The surface to be covered on this acylphosphatase from Echinimonadaceae combines a helix rich in acidic and amide side chains with a neighbouring β-strand. The binder is a 124-residue nanobody. All structures and changes in binding described here are computed, and none has been checked by experiment.

Target sequence: MSQAAFKGYISGLVQGVGFRFHTMQKAQQLYLNGYAENLADGRVCVYAEGEMNHLQNLVDWLEEGPPSAQVSTITVEWQEQIGIEGFDIR

Starting nanobody: QVQLVESGGGLVQAGGSLRLSCAASRRTDDFFAMAWFRQAPGKEREFVAKIYWIGGSTTYGDSVKGRFTISRDKGKNTVYLQMDSLKPEDTAVYYCAAKGLTIERGPRGPYNYWGQGTQVTVSS

In silico complex, binder last:
Amino acid sequence: MSQAAFKGYISGLVQGVGFRFHTMQKAQQLYLNGYAENLADGRVCVYAEGEMNHLQNLVDWLEEGPPSAQVSTITVEWQEQIGIEGFDIR
Amino acid sequence: QVQLVESGGGLVQAGGSLRLSCAASRRTDDFFAMAWFRQAPGKEREFVAKIYWIGGSTTYGDSVKGRFTISRDKGKNTVYLQMDSLKPEDTAVYYCAAKGLTIERGPRGPYNYWGQGTQVTVSS
């Protein structure tokens, strides 16, 4: 089982709709560490690290997001893990 | 631009096997996943199988689980669908689809690239 990380940039109606909170809940269910943060340009940035299979499942979930969100685009950038404990909302 | 080209379809008797291929026109290191869908006359398009391009894990539709196997050869920019124990109900046009590392949600869903399809016909 391979360990990996990604940084995702989510565009759309994604701030002020509980996106970061629901991402944290999903990441916890998938045993993933990282963070979710609102960006000044209106996007959400998600960093996640853990098992590759679980990371891929998180990306699939982020394509839809929580019911109140309207995701238009997600860009995924695979990278090396940075060693975060837990999953923060920033 | 990426083009997906399916091949390997044809006529086969029930219980037989076919192997479908889908070649991408460009390197696929910017894909997130590739998948097979199928559509029988008068029915909605049905998910068949998905493979995550980098990690290689797979997901199958319930009607094909245990009989079909999706695989890929990253060096050939190709995804395969091995279809065993074929049934007349598997008769359909089979489509290859892909989504990249930039996934755009639109009316057509998250798969941005589609092939033209290849016919599979299973006689009883």

Numbering is sequential along each chain, without an antibody numbering scheme. Substitutions are always in the binder, and target residues are labelled as such. Each mutant is made from, and compared with, the parent, the best design so far.

## Mutant 1: Y52Q/I103V

Y52Q/I103V is predicted to destabilize the complex greatly, and no reliable pose emerges. In the parent, Y52 of CDR2 lies against target Q56 and D60 and hydrogen-bonds to target N57 and D60. I103 of CDR3 rests on target E63 and I74. Both replacements are smaller and may leave gaps.

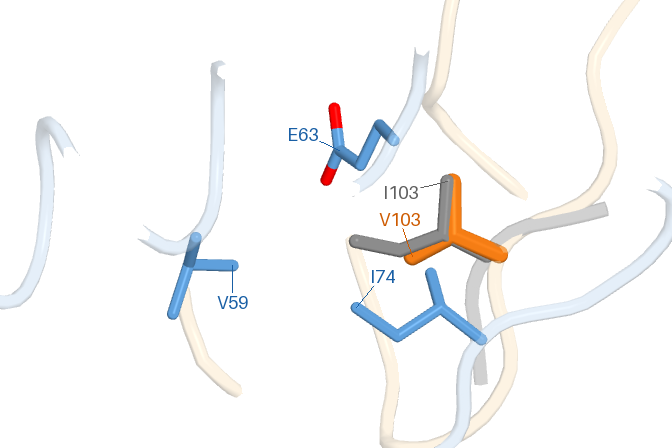
I103V beside target V59, E63 and I74, with the old side chain gray, the new one orange and target residues blue. Only one of the repeated predictions is pictured each time, with dashes for its possible hydrogen bonds; a bond that most other predictions lack is treated as absent in the text.

## Mutant 2: S57M/T102N

With S57M/T102N, computed binding goes down sharply and the pose becomes uncertain. S57 hydrogen-bonds to target N53 and Q56, and T102 to target T75. Methionine brings bulk without a hydroxyl, while asparagine lacks threonine's preference for strands. Either could be responsible.

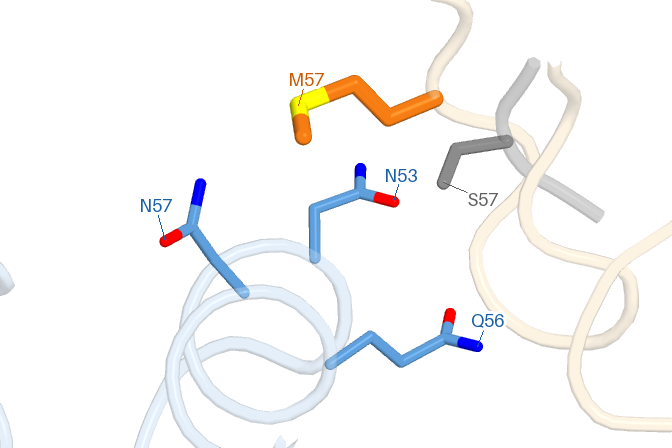
S57M with target N53, Q56 and N57.

## Mutant 3: L101I/I103V

L101I/I103V is far inferior by the score, with no dependable pose. The backbones of L101 and I103 pair with target V76 and I74, as neighbouring strands do in a sheet. Both substitutions preserve hydrophobicity, so side-chain shape probably matters here.

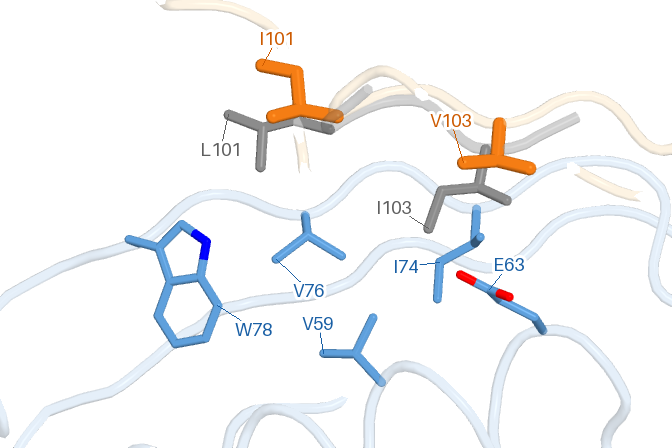
L101I and I103V among target V59, E63, I74, V76 and W78.

## Mutant 4: Y52S/R105Y

The modelled interaction gets much weaker with Y52S/R105Y, and the binder cannot be placed with confidence. Serine has neither the ring nor the reach of Y52. R105 forms a salt bridge with target E64 and lies against target V71 and S72, and an uncharged tyrosine cannot supply that bridge.

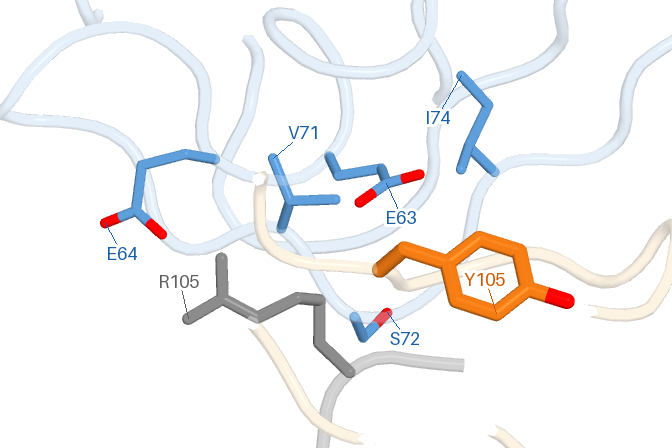
R105Y, laid onto the parent's pose, with target E63, E64, V71, S72 and I74.

## Mutant 5: I54K/S57G

I54K/S57G is predicted to stabilize the complex and becomes the parent. I54 touched target W78, whereas the longer K54 reaches target M52 as well. G57 gives up serine's hydrogen bonds and only grazes target N53. T102 loses its bond to target T75, and I103 its packing against target I74. Wider coverage at 54 or a more flexible CDR2 turn may outweigh these losses.

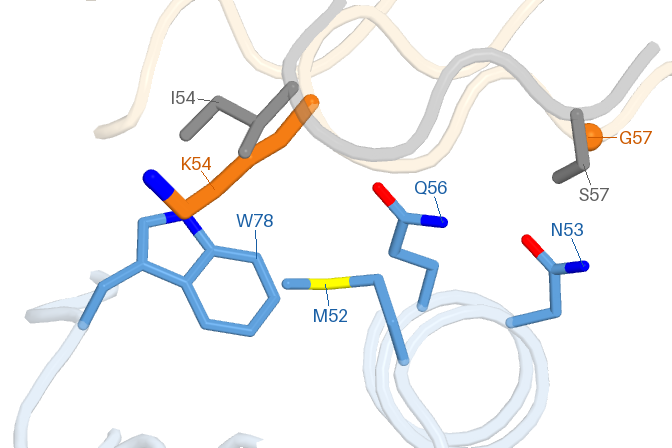
I54K and S57G with target M52, N53, Q56 and W78.

## Mutant 6: F32G/T102S

Computed binding goes down steeply for F32G/T102S, which has no trustworthy pose. F32 in CDR1 spans helix and strand, covering target Q56, V59 and W78, while T102 now only brushes the strand. Removing the ring is the likelier cause.

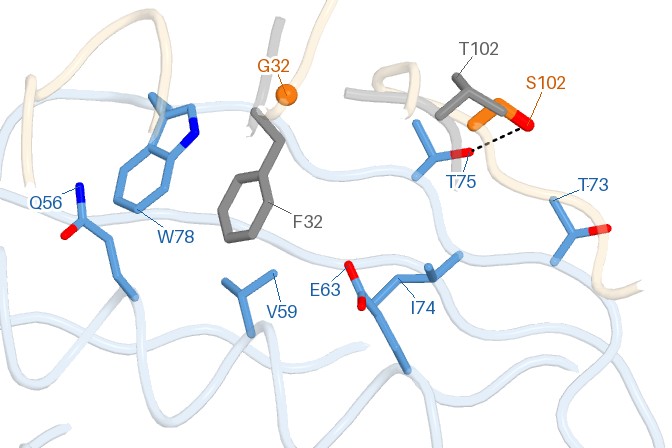
F32G and T102S with target Q56, V59, E63, T73, I74, T75 and W78.

## Mutant 7: K54F/G57S

K54F/G57S is inferior by the score. F54 still covers target M52 and W78, and S57 regains a hydrogen bond to target N53. However, the backbone bond from G55 to target Q56 disappears, suggesting that the turn sits less well.

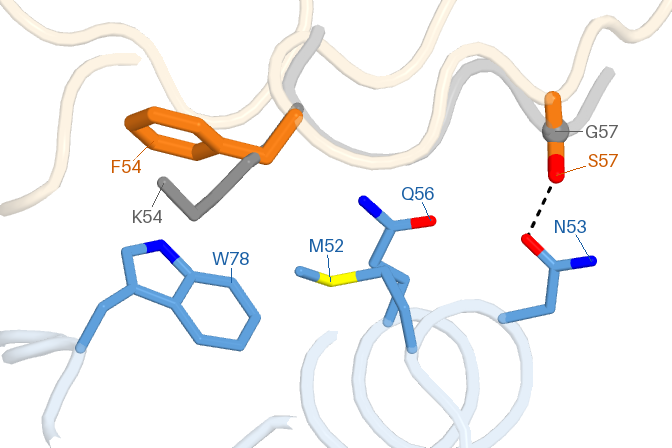
K54F and G57S with target M52, N53, Q56 and W78.

## Mutant 8: E104D/P110G

With E104D/P110G, the modelled interaction gets stronger, and this mutant becomes the parent. E104 only skimmed target S72 and T73, but the shorter D104 hydrogen-bonds to target T73. G110 drops proline's faint contact with target E63, and K99 loses its salt bridge to target D60. The new bond, a freer CDR3 or both could account for the gain.

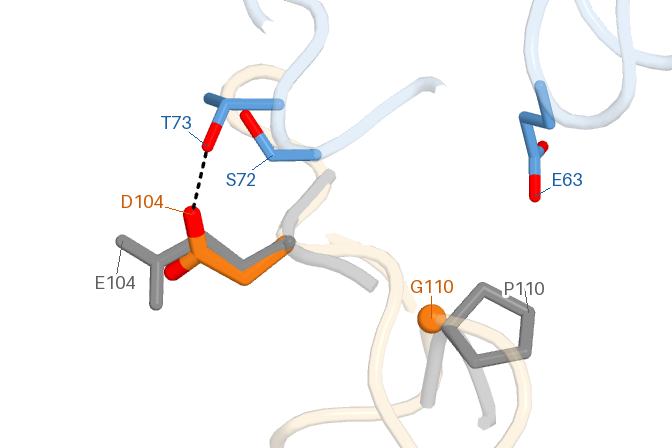
E104D and P110G with target E63, S72 and T73.

## Mutant 9: F32Y/A33S

F32Y/A33S leaves computed binding about level, so the parent stays. Y32 retains packing on target V59 and W78 and adds hydrogen bonds to target D60 and the target Q56 backbone. Position 33 makes no lasting contact either way. T102 regains target T75, but Y52 and G55 lose their bonds to target N57 and Q56, and L101 leaves target W78. These changes seem to cancel.

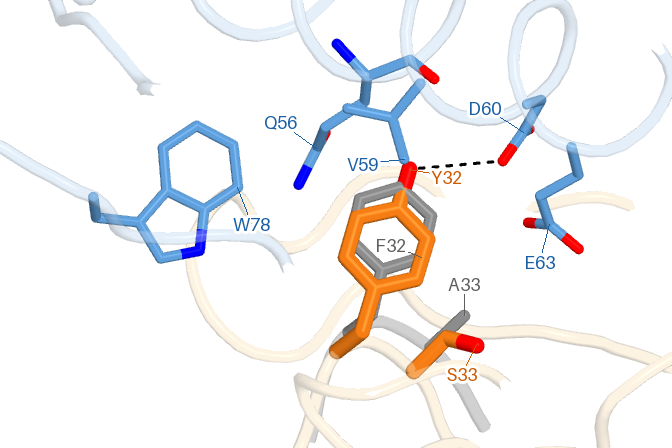
F32Y and A33S with target Q56, V59, D60, E63 and W78.

## Mutant 10: F32Y/G106R

F32Y/G106R is predicted to destabilize the complex. Contacts shift just as in the previous mutant, and position 106 in CDR3 has no persistent target contact before or after. The difference may come from losing glycine's flexibility, or from the absence of A33S.

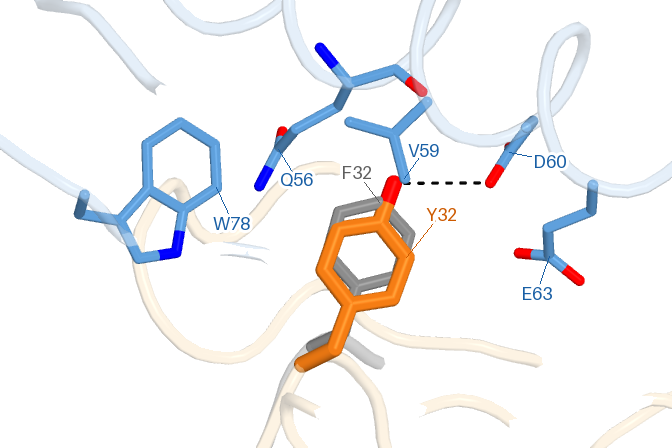
F32Y with target Q56, V59, D60, E63 and W78.

## Mutant 11: G106R/N112G

Computed binding goes down with G106R/N112G. Neither position steadily touches the target before or after, yet D104 loses its bond to target T73. An indirect effect on the shape of CDR3 is plausible, and G106R is common to this decline and the previous one.

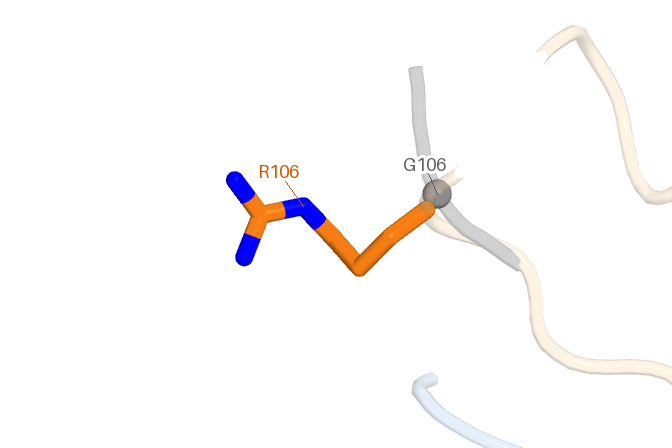
G106R, with no target residue near enough to draw.

## Mutant 12: F32K/R105P

F32K/R105P is far inferior by the score and yields no credible pose. Lysine puts a charge where F32 covered a largely hydrophobic patch. R105 bonds to the side chain of target E64 and the backbones of target E63 and S72, whereas proline has neither a charge nor a backbone NH to offer.

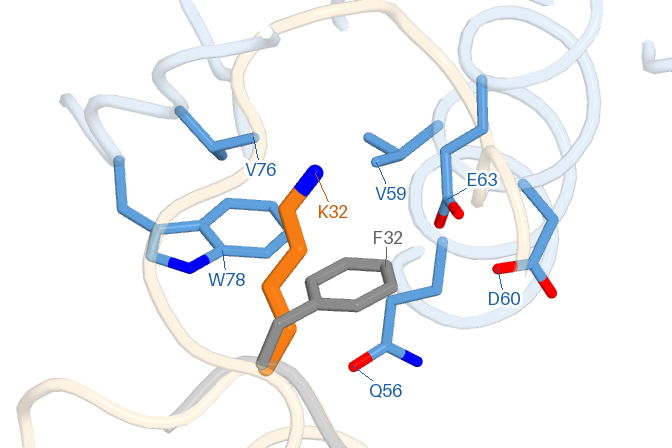
F32K, laid onto the parent's pose, with target Q56, V59, D60, E63, V76 and W78.

## Mutant 13: K54F/I103W

The modelled interaction gets weaker with K54F/I103W. W103 keeps the backbone pairing, extends its packing from target E63 to target V59, I74 and V76, and hydrogen-bonds to target E63. T102 also regains target T75. But L101 stops packing on target V76 and W78, F54 misses target M52, and G55 loses target Q56. The large rings may win contacts by displacing their neighbours.

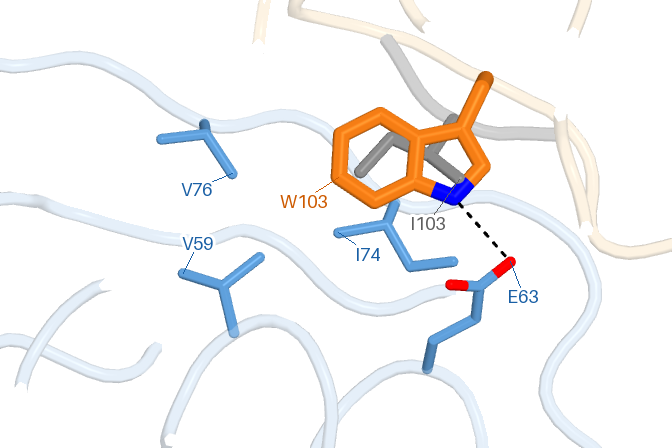
I103W with target V59, E63, I74 and V76.

## Mutant 14: W53M/I103L

For W53M/I103L, computed binding goes down a long way. W53 only grazed target Q56, and M53 makes no stable contact. L103 keeps isoleucine's contacts and adds packing on target I74. The K54 backbone picks up target Q56, while Y52, G55 and L101 lose target N57, Q56 and W78, respectively. These shifts hardly explain so large a drop, though W53 may brace CDR2.

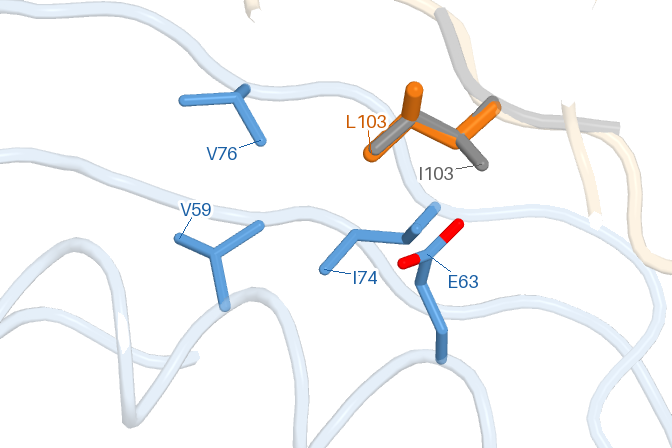
I103L with target V59, E63, I74 and V76.

## Mutant 15: Y52Q/R105Q

Y52Q/R105Q is predicted to destabilize the complex severely, leaving the pose unresolved. Glutamine can form hydrogen bonds, but probably replaces neither the flat ring against target Q56 and D60 nor the positive charge facing target E64.

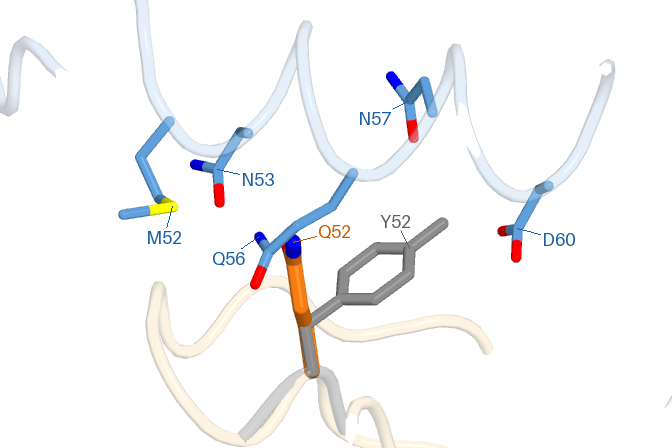
Y52Q, laid onto the parent's pose, with target M52, N53, Q56, N57 and D60.

## Mutant 16: G57S/K99S

With G57S/K99S, the modelled interaction gets much weaker. K99 in CDR3 lies against target E63 and forms a salt bridge with it, and the short S99 does neither. S57 bonds to target Q56 and T102 to target T75, while Y52 loses target N57. The missing charge pair is a likely contributor.

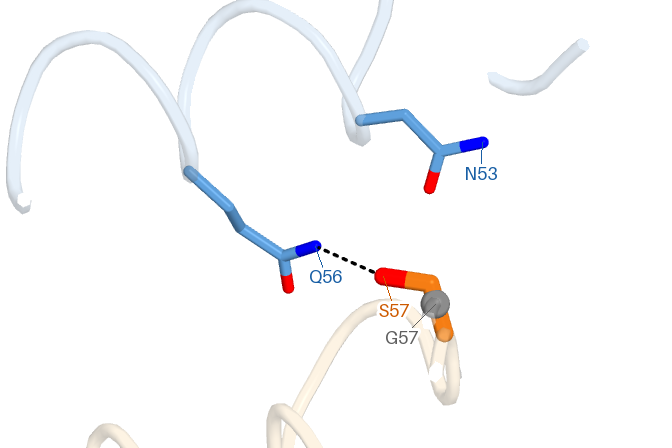
G57S with target N53 and Q56.

## Mutant 17: K54L/D104H

K54L/D104H is about equal by the score, and the parent is kept. L54 covers target M52 and W78 as lysine did, and H104 preserves the hydrogen bond to target T73. This suggests that neither position depends on its charge.

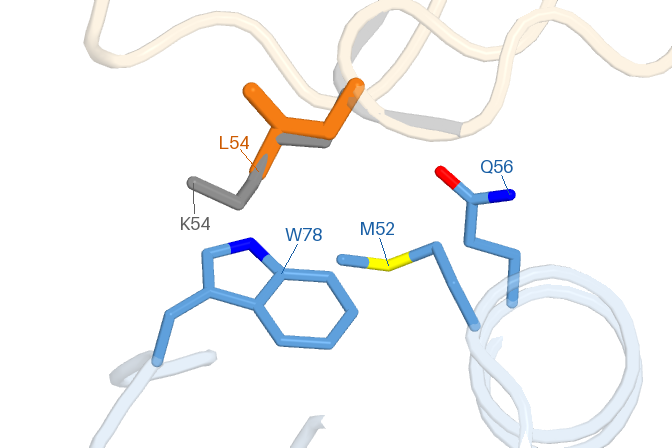
K54L with target M52, Q56 and W78.

## What the predictions favor

The best design is mutant 8, carrying I54K/S57G/E104D/P110G. It is far superior to the start by the score, and its interface is predicted with confidence.

Final nanobody: QVQLVESGGGLVQAGGSLRLSCAASRRTDDFFAMAWFRQAPGKEREFVAKIYWKGGGTTYGDSVKGRFTISRDKGKNTVYLQMDSLKPEDTAVYYCAAKGLTIDRGPRGGYNYWGQGTQVTVSS

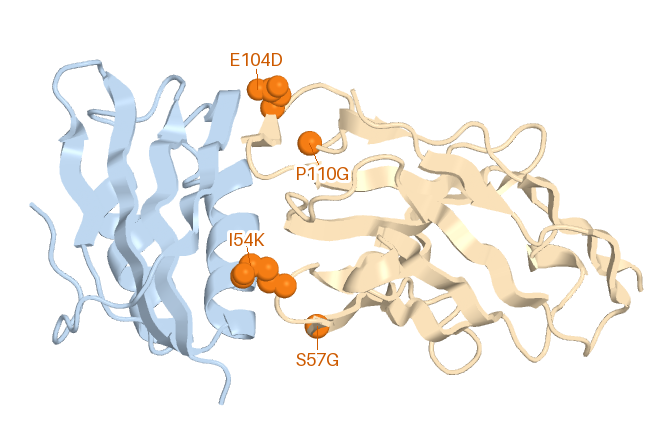
The whole final complex, with the target pale blue, the binder pale orange and side chains that differ from the start as orange spheres.

Because substitutions came in pairs, each position's role is inferred. Along the helix, the predictions favor positive charges opposite the acids: binder K50, K99 and R105 meet target D60, E63 and E64. They also favor tyrosine at binder position 52, against target Q56, N57 and D60, and an aromatic ring at binder position 32, over target V59 and W78.

Along the strand, they favor backbone pairing from binder L101, I103 and R105 to target V76, I74 and S72, with leucine and isoleucine kept as they are. Binder position 104 suits a hydrogen-bonding partner for target T73, such as aspartate or histidine. Position 54 suits a flexible aliphatic chain, as in lysine or leucine, over target M52 and W78.

Binder glycines 57, 106 and 110 and W53 are worth keeping despite their scant contact. The predictions argue against stripping the rings or positive charges, reshaping position 103, or placing phenylalanine at 54, even when the change brings a new contact.